Designing a minibinder against HypA

The target is the archaeal hydrogenase maturation factor HypA.

Target sequence: MHEFSVMGQIVDSILEEAKKRQATKVESVDLELGDYTMLGEEQLRFAFQVLTKDTILANAALNVKHLKGRVKCRCGYDGNVPVGDDTLHKIAPILECPKCKGAAEIVEGRECIVRNIRMVVPDV

Starting binder sequence: NKTLDFPFYLKVKKVPPEIYLKQYGEIIIKARKFIEELKEKIKKAGGGEREELEELLEIYEGEVEEEEEIFEEDLEEYIEEFLNN

This is the structural model for those sequences.
Amino acid sequence: MHEFSVMGQIVDSILEEAKKRQATKVESVDLELGDYTMLGEEQLRFAFQVLTKDTILANAALNVKHLKGRVKCRCGYDGNVPVGDDTLHKIAPILECPKCKGAAEIVEGRECIVRNIRMVVPDV
Amino acid sequence: NKTLDFPFYLKVKKVPPEIYLKQYGEIIIKARKFIEELKEKIKKAGGGEREELEELLEIYEGEVEEEEEIFEEDLEEYIEEFLNN
Repeated sequence: MHEFSVMGQIVDSILEEAKKRQATKVESVDLELGDYTMLGEEQLRFAFQVLTKDTILANAALNVKHLKGRVKCRCGYDGNVPVGDDTLHKIAPILECPKCKGAAEIVEGRECIVRNIRMVVPDV
Repeated sequence: NKTLDFPFYLKVKKVPPEIYLKQYGEIIIKARKFIEELKEKIKKAGGGEREELEELLEIYEGEVEEEEEIFEEDLEEYIEEFLNN
């Protein structure tokens, strides 16, 4: 998954929601970023800056919460496998089970989710 | 006016290859325009401000180049997926 494409979907969806609510300003966006997405936070923030320029999002805070990943292995391992910078930007990362060295199945941490938008909207 | 929190659930999805190509092209055009505007600002800046902007420019050019390299790999995968259908 690609940082600019990810942020493009996010910004477009937020702008649509803001338009529906006639928002005059977006103050913040809360983003949950799974460790196994292999997305770089700094590149996501750059994409946010580029894509929100000249929009009601331009000065919004991007709050990023990192979510730990979880894998399962046929050998019985169930837990986290740390990821380093050498896996960043990989499309299909292979995580090794720390117990048996086989390929572990990712069961959590592949998601990039917007959870909340703080907006200024008109009074009724 | 009032400030409200809007719980919002958006799970980012993979898109079809033709949509991915269009979105990427539009995004890169915007990113390079952003970089060109920064270059113009640097021409007019002096002293410490210019030095700070030049450091940012180097960072941003590097990030765009990295994204272009990732896209080339992604494009090969999308083409292979198309050819197998």

All structures and effects described here are computed predictions, not measurements, and real binding may differ.

1. Problem: What does E67→K do in the binder's second helix? Solution: The predicted effect is negative. E67 hydrogen-bonds to target H2 and rests against F4, close to the like charge of E3. Lysine might seem a better neighbor for that acid, but the variant cannot be placed reliably on HypA, so no new contacts explain the result. The starting design stays.

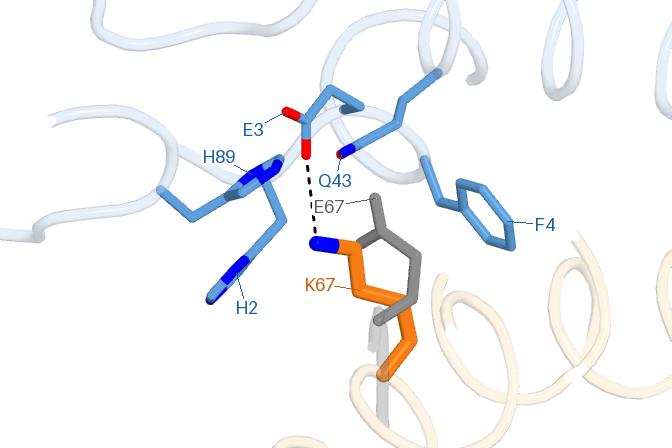
E67→K, with the old side chain in gray, the new one in orange, and target H2, E3, F4, Q43 and H89 in blue. In every panel, a dashed line is a polar contact in that particular model; the text follows the consensus of the predictions, so the two can differ.

2. Problem: How does K2→F fare near the start of the binder's strand? Solution: It is computed to be about neutral and is not kept. The side chain's contact shifts from target V121 to D123, while the backbone hydrogen bond to V121 remains. That bond may matter more here than the side chain does.

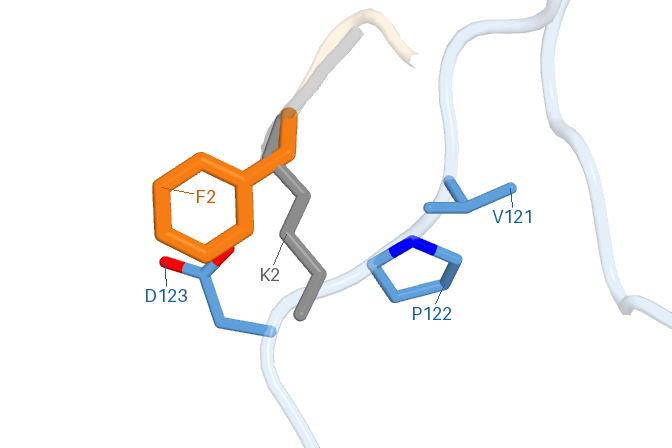
K2→F beside target V121, P122 and D123.

3. Problem: What follows from Y24→L in the binder's first helix? Solution: The variant is superior by the score and becomes the best design so far. Tyrosine lies against target H2, whereas leucine meets target F4, plausibly a better partner for a nonpolar side chain. The gain comes despite binder E66 losing its hydrogen bonds to target Q43 and H89, and binder I70 losing contact with H89.

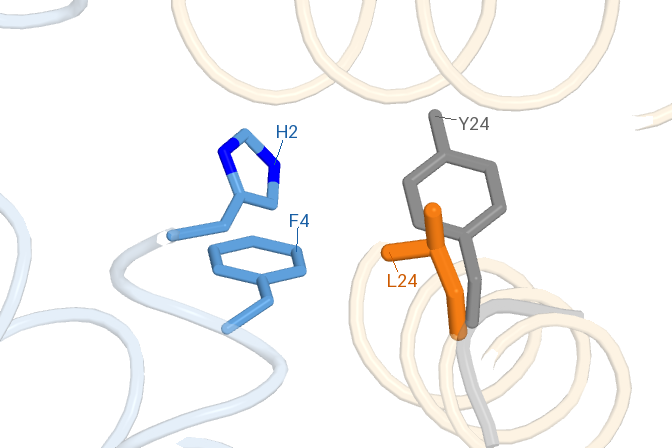
Y24→L with target H2 and F4.

4. Problem: What happens with V12→P, in the loop after the binder's strand? Solution: The predicted effect is positive, and proline is carried forward. Valine touches target M1, V6, I10 and C112, of which proline retains V6 and I10. The contacts alone do not explain the gain. Proline restricts the backbone, so it may hold the loop in a suitable shape.

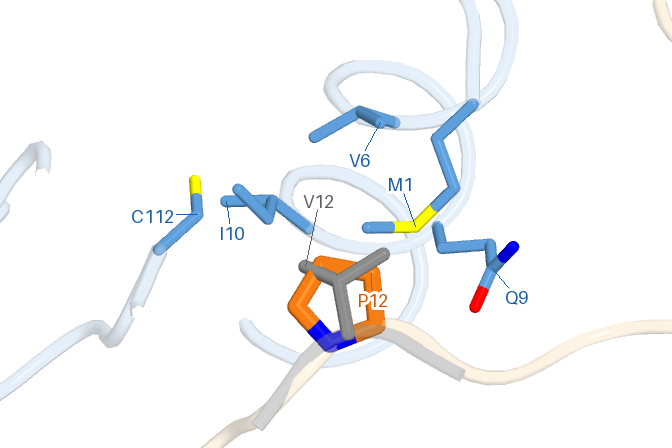
V12→P among target M1, V6, Q9, I10 and C112.

5. Problem: How does the binder's strand respond to L10→F? Solution: The mutation is computed to be favorable and is kept. Phenylalanine preserves leucine's contacts with target I10, S13 and V114, including the backbone hydrogen bond to V114, and also reaches Q9. Binder P12 now meets Q9 too, although binder L4 loses target V121. The larger ring probably covers this surface more fully.

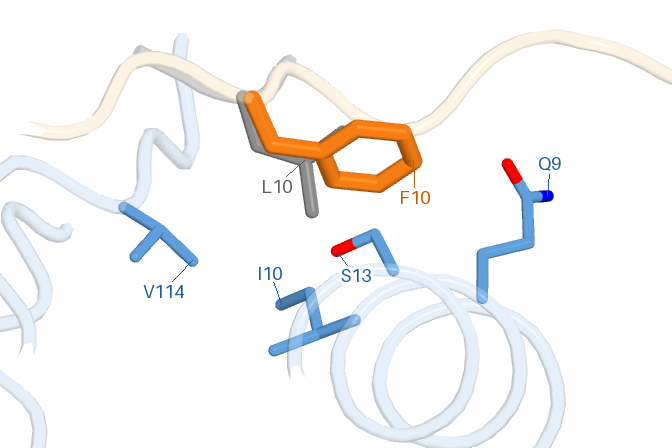
L10→F against target Q9, I10, S13 and V114.

6. Problem: Does E66→S in the second helix make a difference? Solution: The prediction is essentially unchanged, so E66 stays. In the best design so far, this glutamate only grazes target Q43 and H89, and serine makes no lasting contact. There appears to be little to lose.

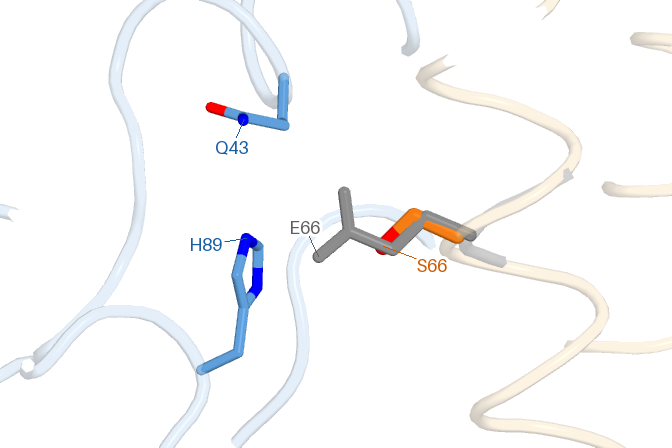
E66→S near target Q43 and H89.

7. Problem: What comes of removing a charge with E63→Q in the same helix? Solution: The predicted effect is neutral, and the mutation is set aside. Glutamine sits against target Q43 and F46 just as glutamate does, suggesting that the charge adds little to this contact.

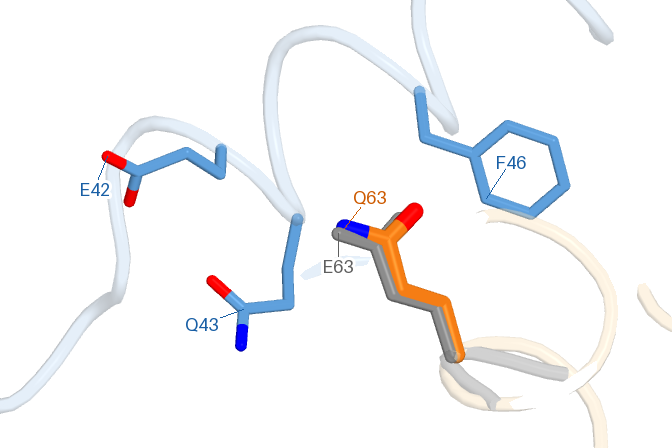
E63→Q with target E42, Q43 and F46.

8. Problem: What does K11→S do in the binder's loop? Solution: By the score it is about level, and K11 remains. Lysine's salt bridge with target E111 gives way to a hydrogen bond to the backbone of target C112. Binder P12 also gains contact with C112, while binder F10 loses its packing against target V114 and binder E67 its hydrogen bond to target H2. These changes may roughly cancel.

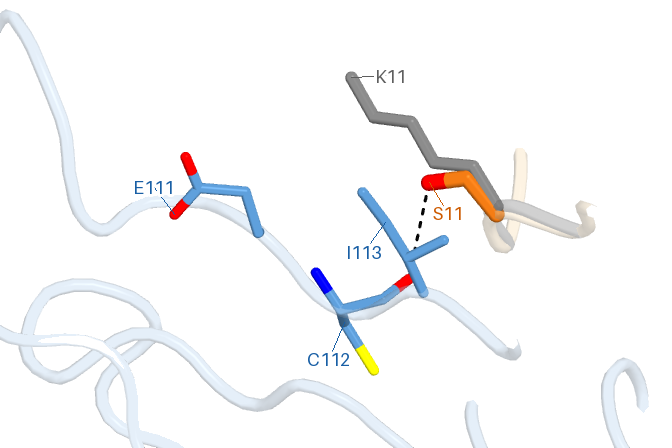
K11→S beside target E111, C112 and I113.

9. Problem: How does K30→W play out in the first helix? Solution: It is computed to be strongly unfavorable and is dropped. Lysine only brushes target V50 and L51, and with tryptophan no dependable arrangement of the complex emerges. The ring may be too bulky for this spot, though there are no contacts to confirm that.

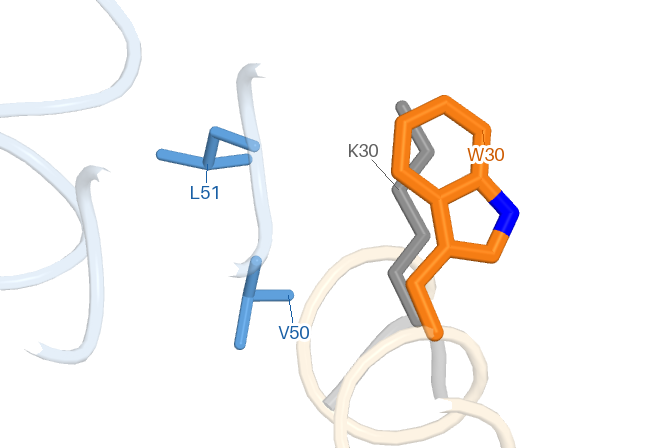
K30→W near target V50 and L51.

10. Problem: What does E67→K do now that the binder carries F10, P12 and L24? Solution: The variant is inferior by the score, so E67 stays. Lysine forms a salt bridge with target E3 and keeps the contact with target F4, but glutamate's hydrogen bond to target H2 is gone. Turning a repulsion into an attraction apparently is not enough by itself.

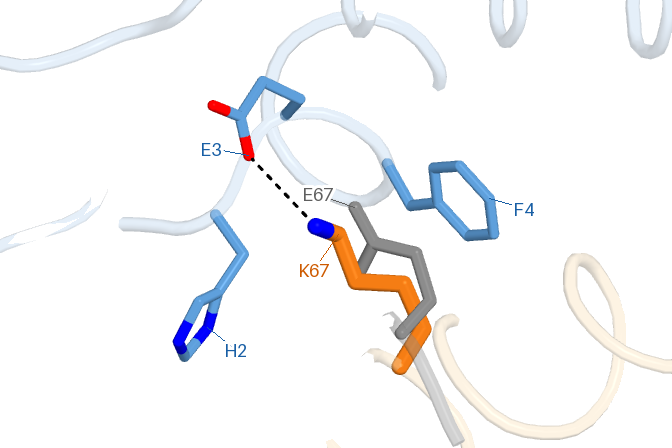
E67→K with target H2, E3 and F4.

11. Problem: What is the joint effect of K30→L and E37→M in the first helix? Solution: The predicted effect is negative, and neither is kept. Leucine, like lysine, hardly reaches target V50 and L51. Methionine lies against target K53 but cannot make glutamate's salt bridge with it. Losing that charge pair is a plausible cause, although the trial does not separate the mutations.

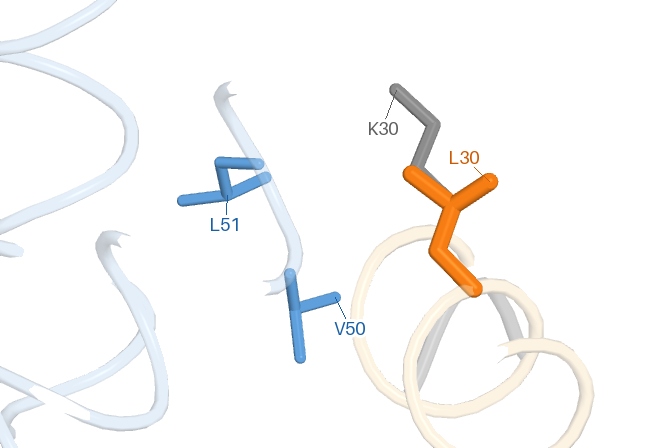
K30→L near target V50 and L51.

12. Problem: How does the shorter side chain of E63→S fare? Solution: The computed result hardly moves, and serine is not adopted. Where glutamate leans on target Q43 and F46, serine hydrogen-bonds to Q43 and still touches F46. The polar residues tried here seem roughly interchangeable.

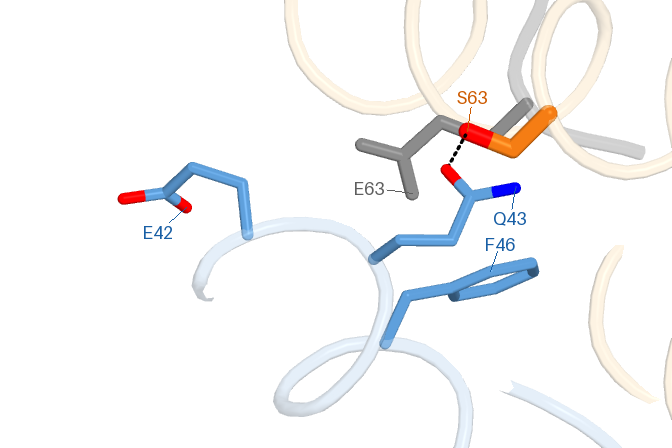
E63→S with target E42, Q43 and F46.

13. Problem: What happens when F8→D puts a charge on the strand? Solution: The predicted effect is about neutral, and F8 is retained. The ring's contacts with target S13, E17, V114 and I117 disappear, but aspartate keeps the backbone hydrogen bond to target R115 and adds a salt bridge to it. Binder F6 trades target V121 for E17 and I117, while binder Y9 loses target I113 and R115. The salt bridge and the shift of F6 may offset the losses.

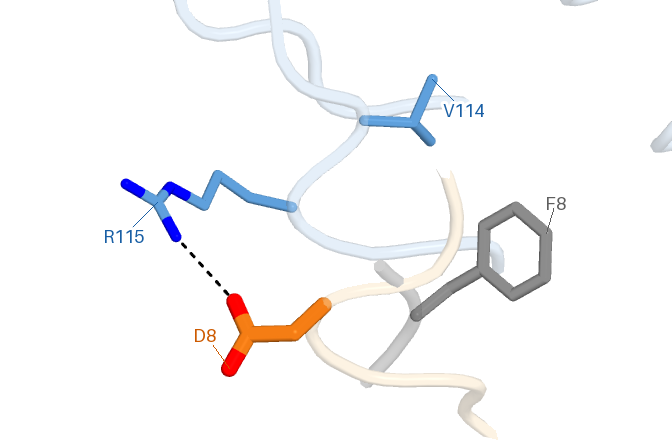
F8→D with target V114 and R115, the old binder overlaid on the new pose.

14. Problem: What does A31→K do in the first helix? Solution: The variant is far inferior by the score and is discarded. Alanine nestles among target F4, F46 and V50, whereas the lysine variant has no trustworthy placement. A long, charged side chain probably fits poorly in this close, hydrophobic space.

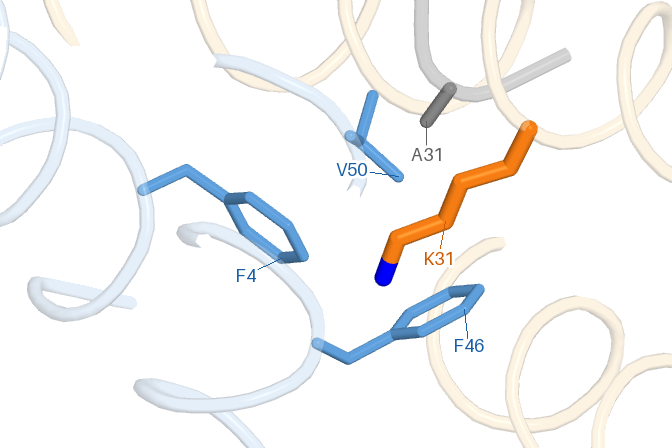
A31→K among target F4, F46 and V50.

15. Problem: How do E63→I and E67→K behave together in the second helix? Solution: The pair is computed to be favorable, and both join the best design so far. Isoleucine keeps the contacts with target Q43 and F46 and adds F4. Lysine gives up the hydrogen bond to target H2, stays against F4, pairs with E3 and hydrogen-bonds to Q43. Binder I59 also meets target E42, and binder E66 bonds to Q43 again. Since E67→K alone is unfavorable on the same background in trial 10, adding isoleucine makes the difference, perhaps by extending the hydrophobic contact. Whether it would help without K67 is untested.

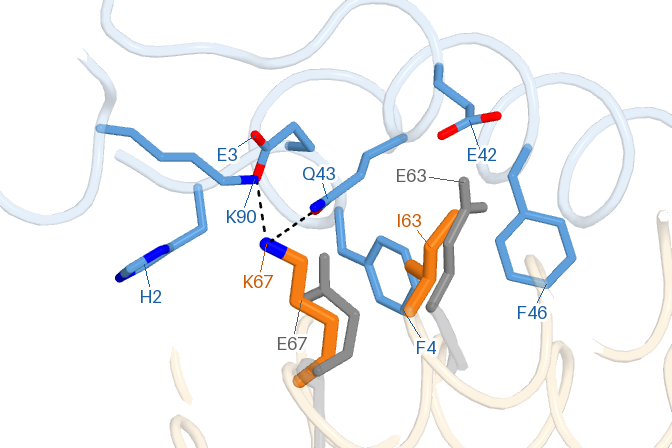
E63→I and E67→K with target H2, E3, F4, E42, Q43, F46 and K90.

16. Problem: What results from N1→Q at the binder's tip together with F6→L in its strand? Solution: The score shows little change, and neither is carried forward. Glutamine keeps target V120 and the backbone bond to D123 but loses V121. Leucine retains target R21 and the backbone bond to I117, gains E17, and loses M119, V121 and the bond to N116. Binder L4 picks up target R21 and M119, possibly compensating.

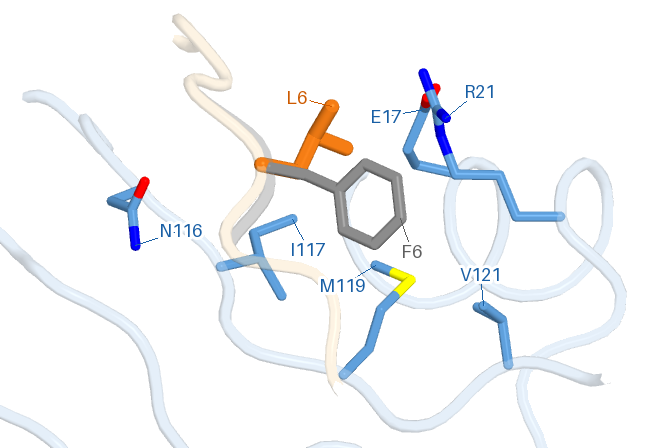
F6→L with target E17, R21, N116, I117, M119 and V121.

17. Problem: How does Q23→R fare in the first helix? Solution: The predicted effect is positive, and arginine is kept. Glutamine's hydrogen bond to target S5 is replaced by a salt bridge with target D12. Arginine's length and positive charge likely suit it to reaching this acid on the target's helix.

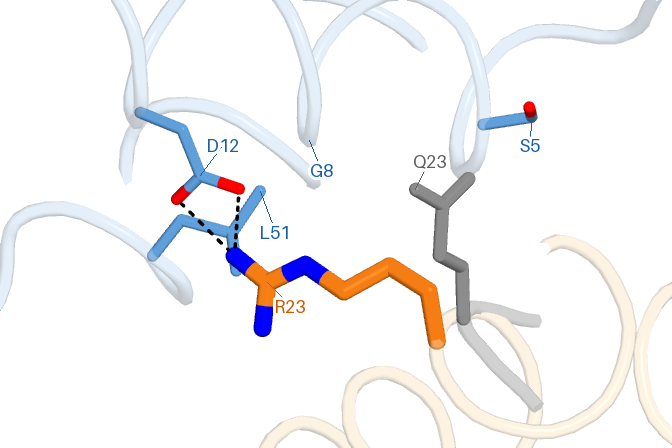
Q23→R with target S5, G8, D12 and L51.

18. Problem: What is the effect of A31→G in the same helix? Solution: It is computed to be unfavorable, so alanine stays. Without the methyl group, the position loses target F4 and only skims F46 and V50. Binder Y20, I28 and F34 lose contact with target S5, F4 and F46, respectively, although binder R23 gains target G8. Glycine probably leaves a gap and may also loosen the helix.

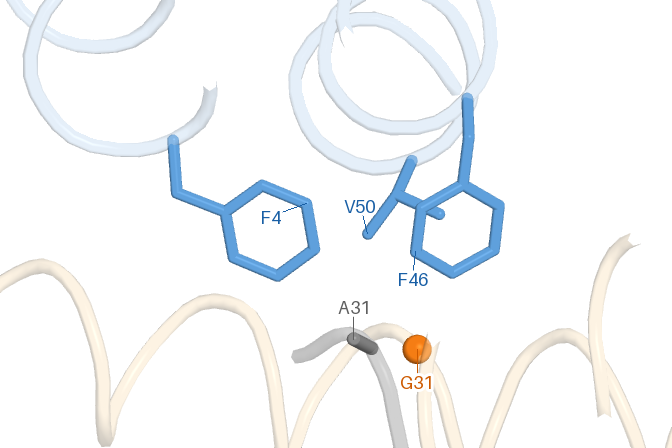
A31→G among target F4, F46 and V50.

The best design overall comes from trial 17. It carries L10→F, V12→P, Q23→R, Y24→L, E63→I and E67→K, is far superior to the start by the score, and has a confidently predicted interface.

Final binder sequence: NKTLDFPFYFKPKKVPPEIYLKRLGEIIIKARKFIEELKEKIKKAGGGEREELEELLEIYEGIVEEKEEIFEEDLEEYIEEFLNN

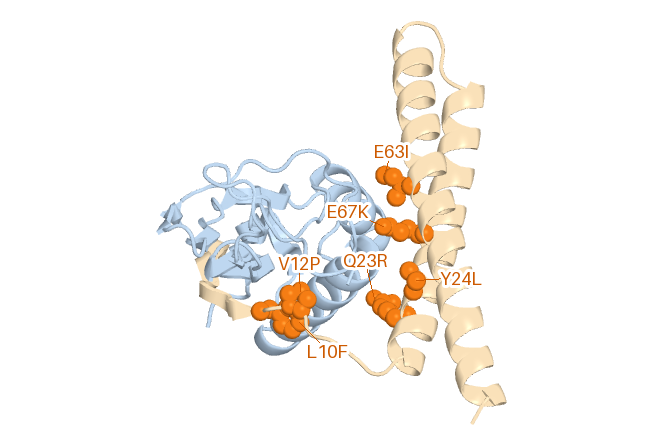
The final complex, with HypA in pale blue, the binder in pale orange, and side chains that differ from the start as orange spheres.

What does HypA want from a binder? The predictions favor a strand that pairs with the target's own, using the backbone of binder positions 2, 4, 6, 8 and 10 to bond along target V114 to V121. They prefer an aromatic ring at position 10 and proline at 12, while positions 2, 6, 8 and 11 tolerate the alternatives tried.

On the helices, the predictions favor nonpolar side chains around target F4, F46 and V50, supplied by binder L24, I27, I28, F34, I63 and V64, with a small alanine at 31. Charge pairs border this patch: binder R23 with target D12, binder E37 with target K53, and binder K67 with target E3, the last favored only alongside I63. They argue against lysine or glycine at 31, tryptophan at 30, and leucine at 30 combined with methionine at 37.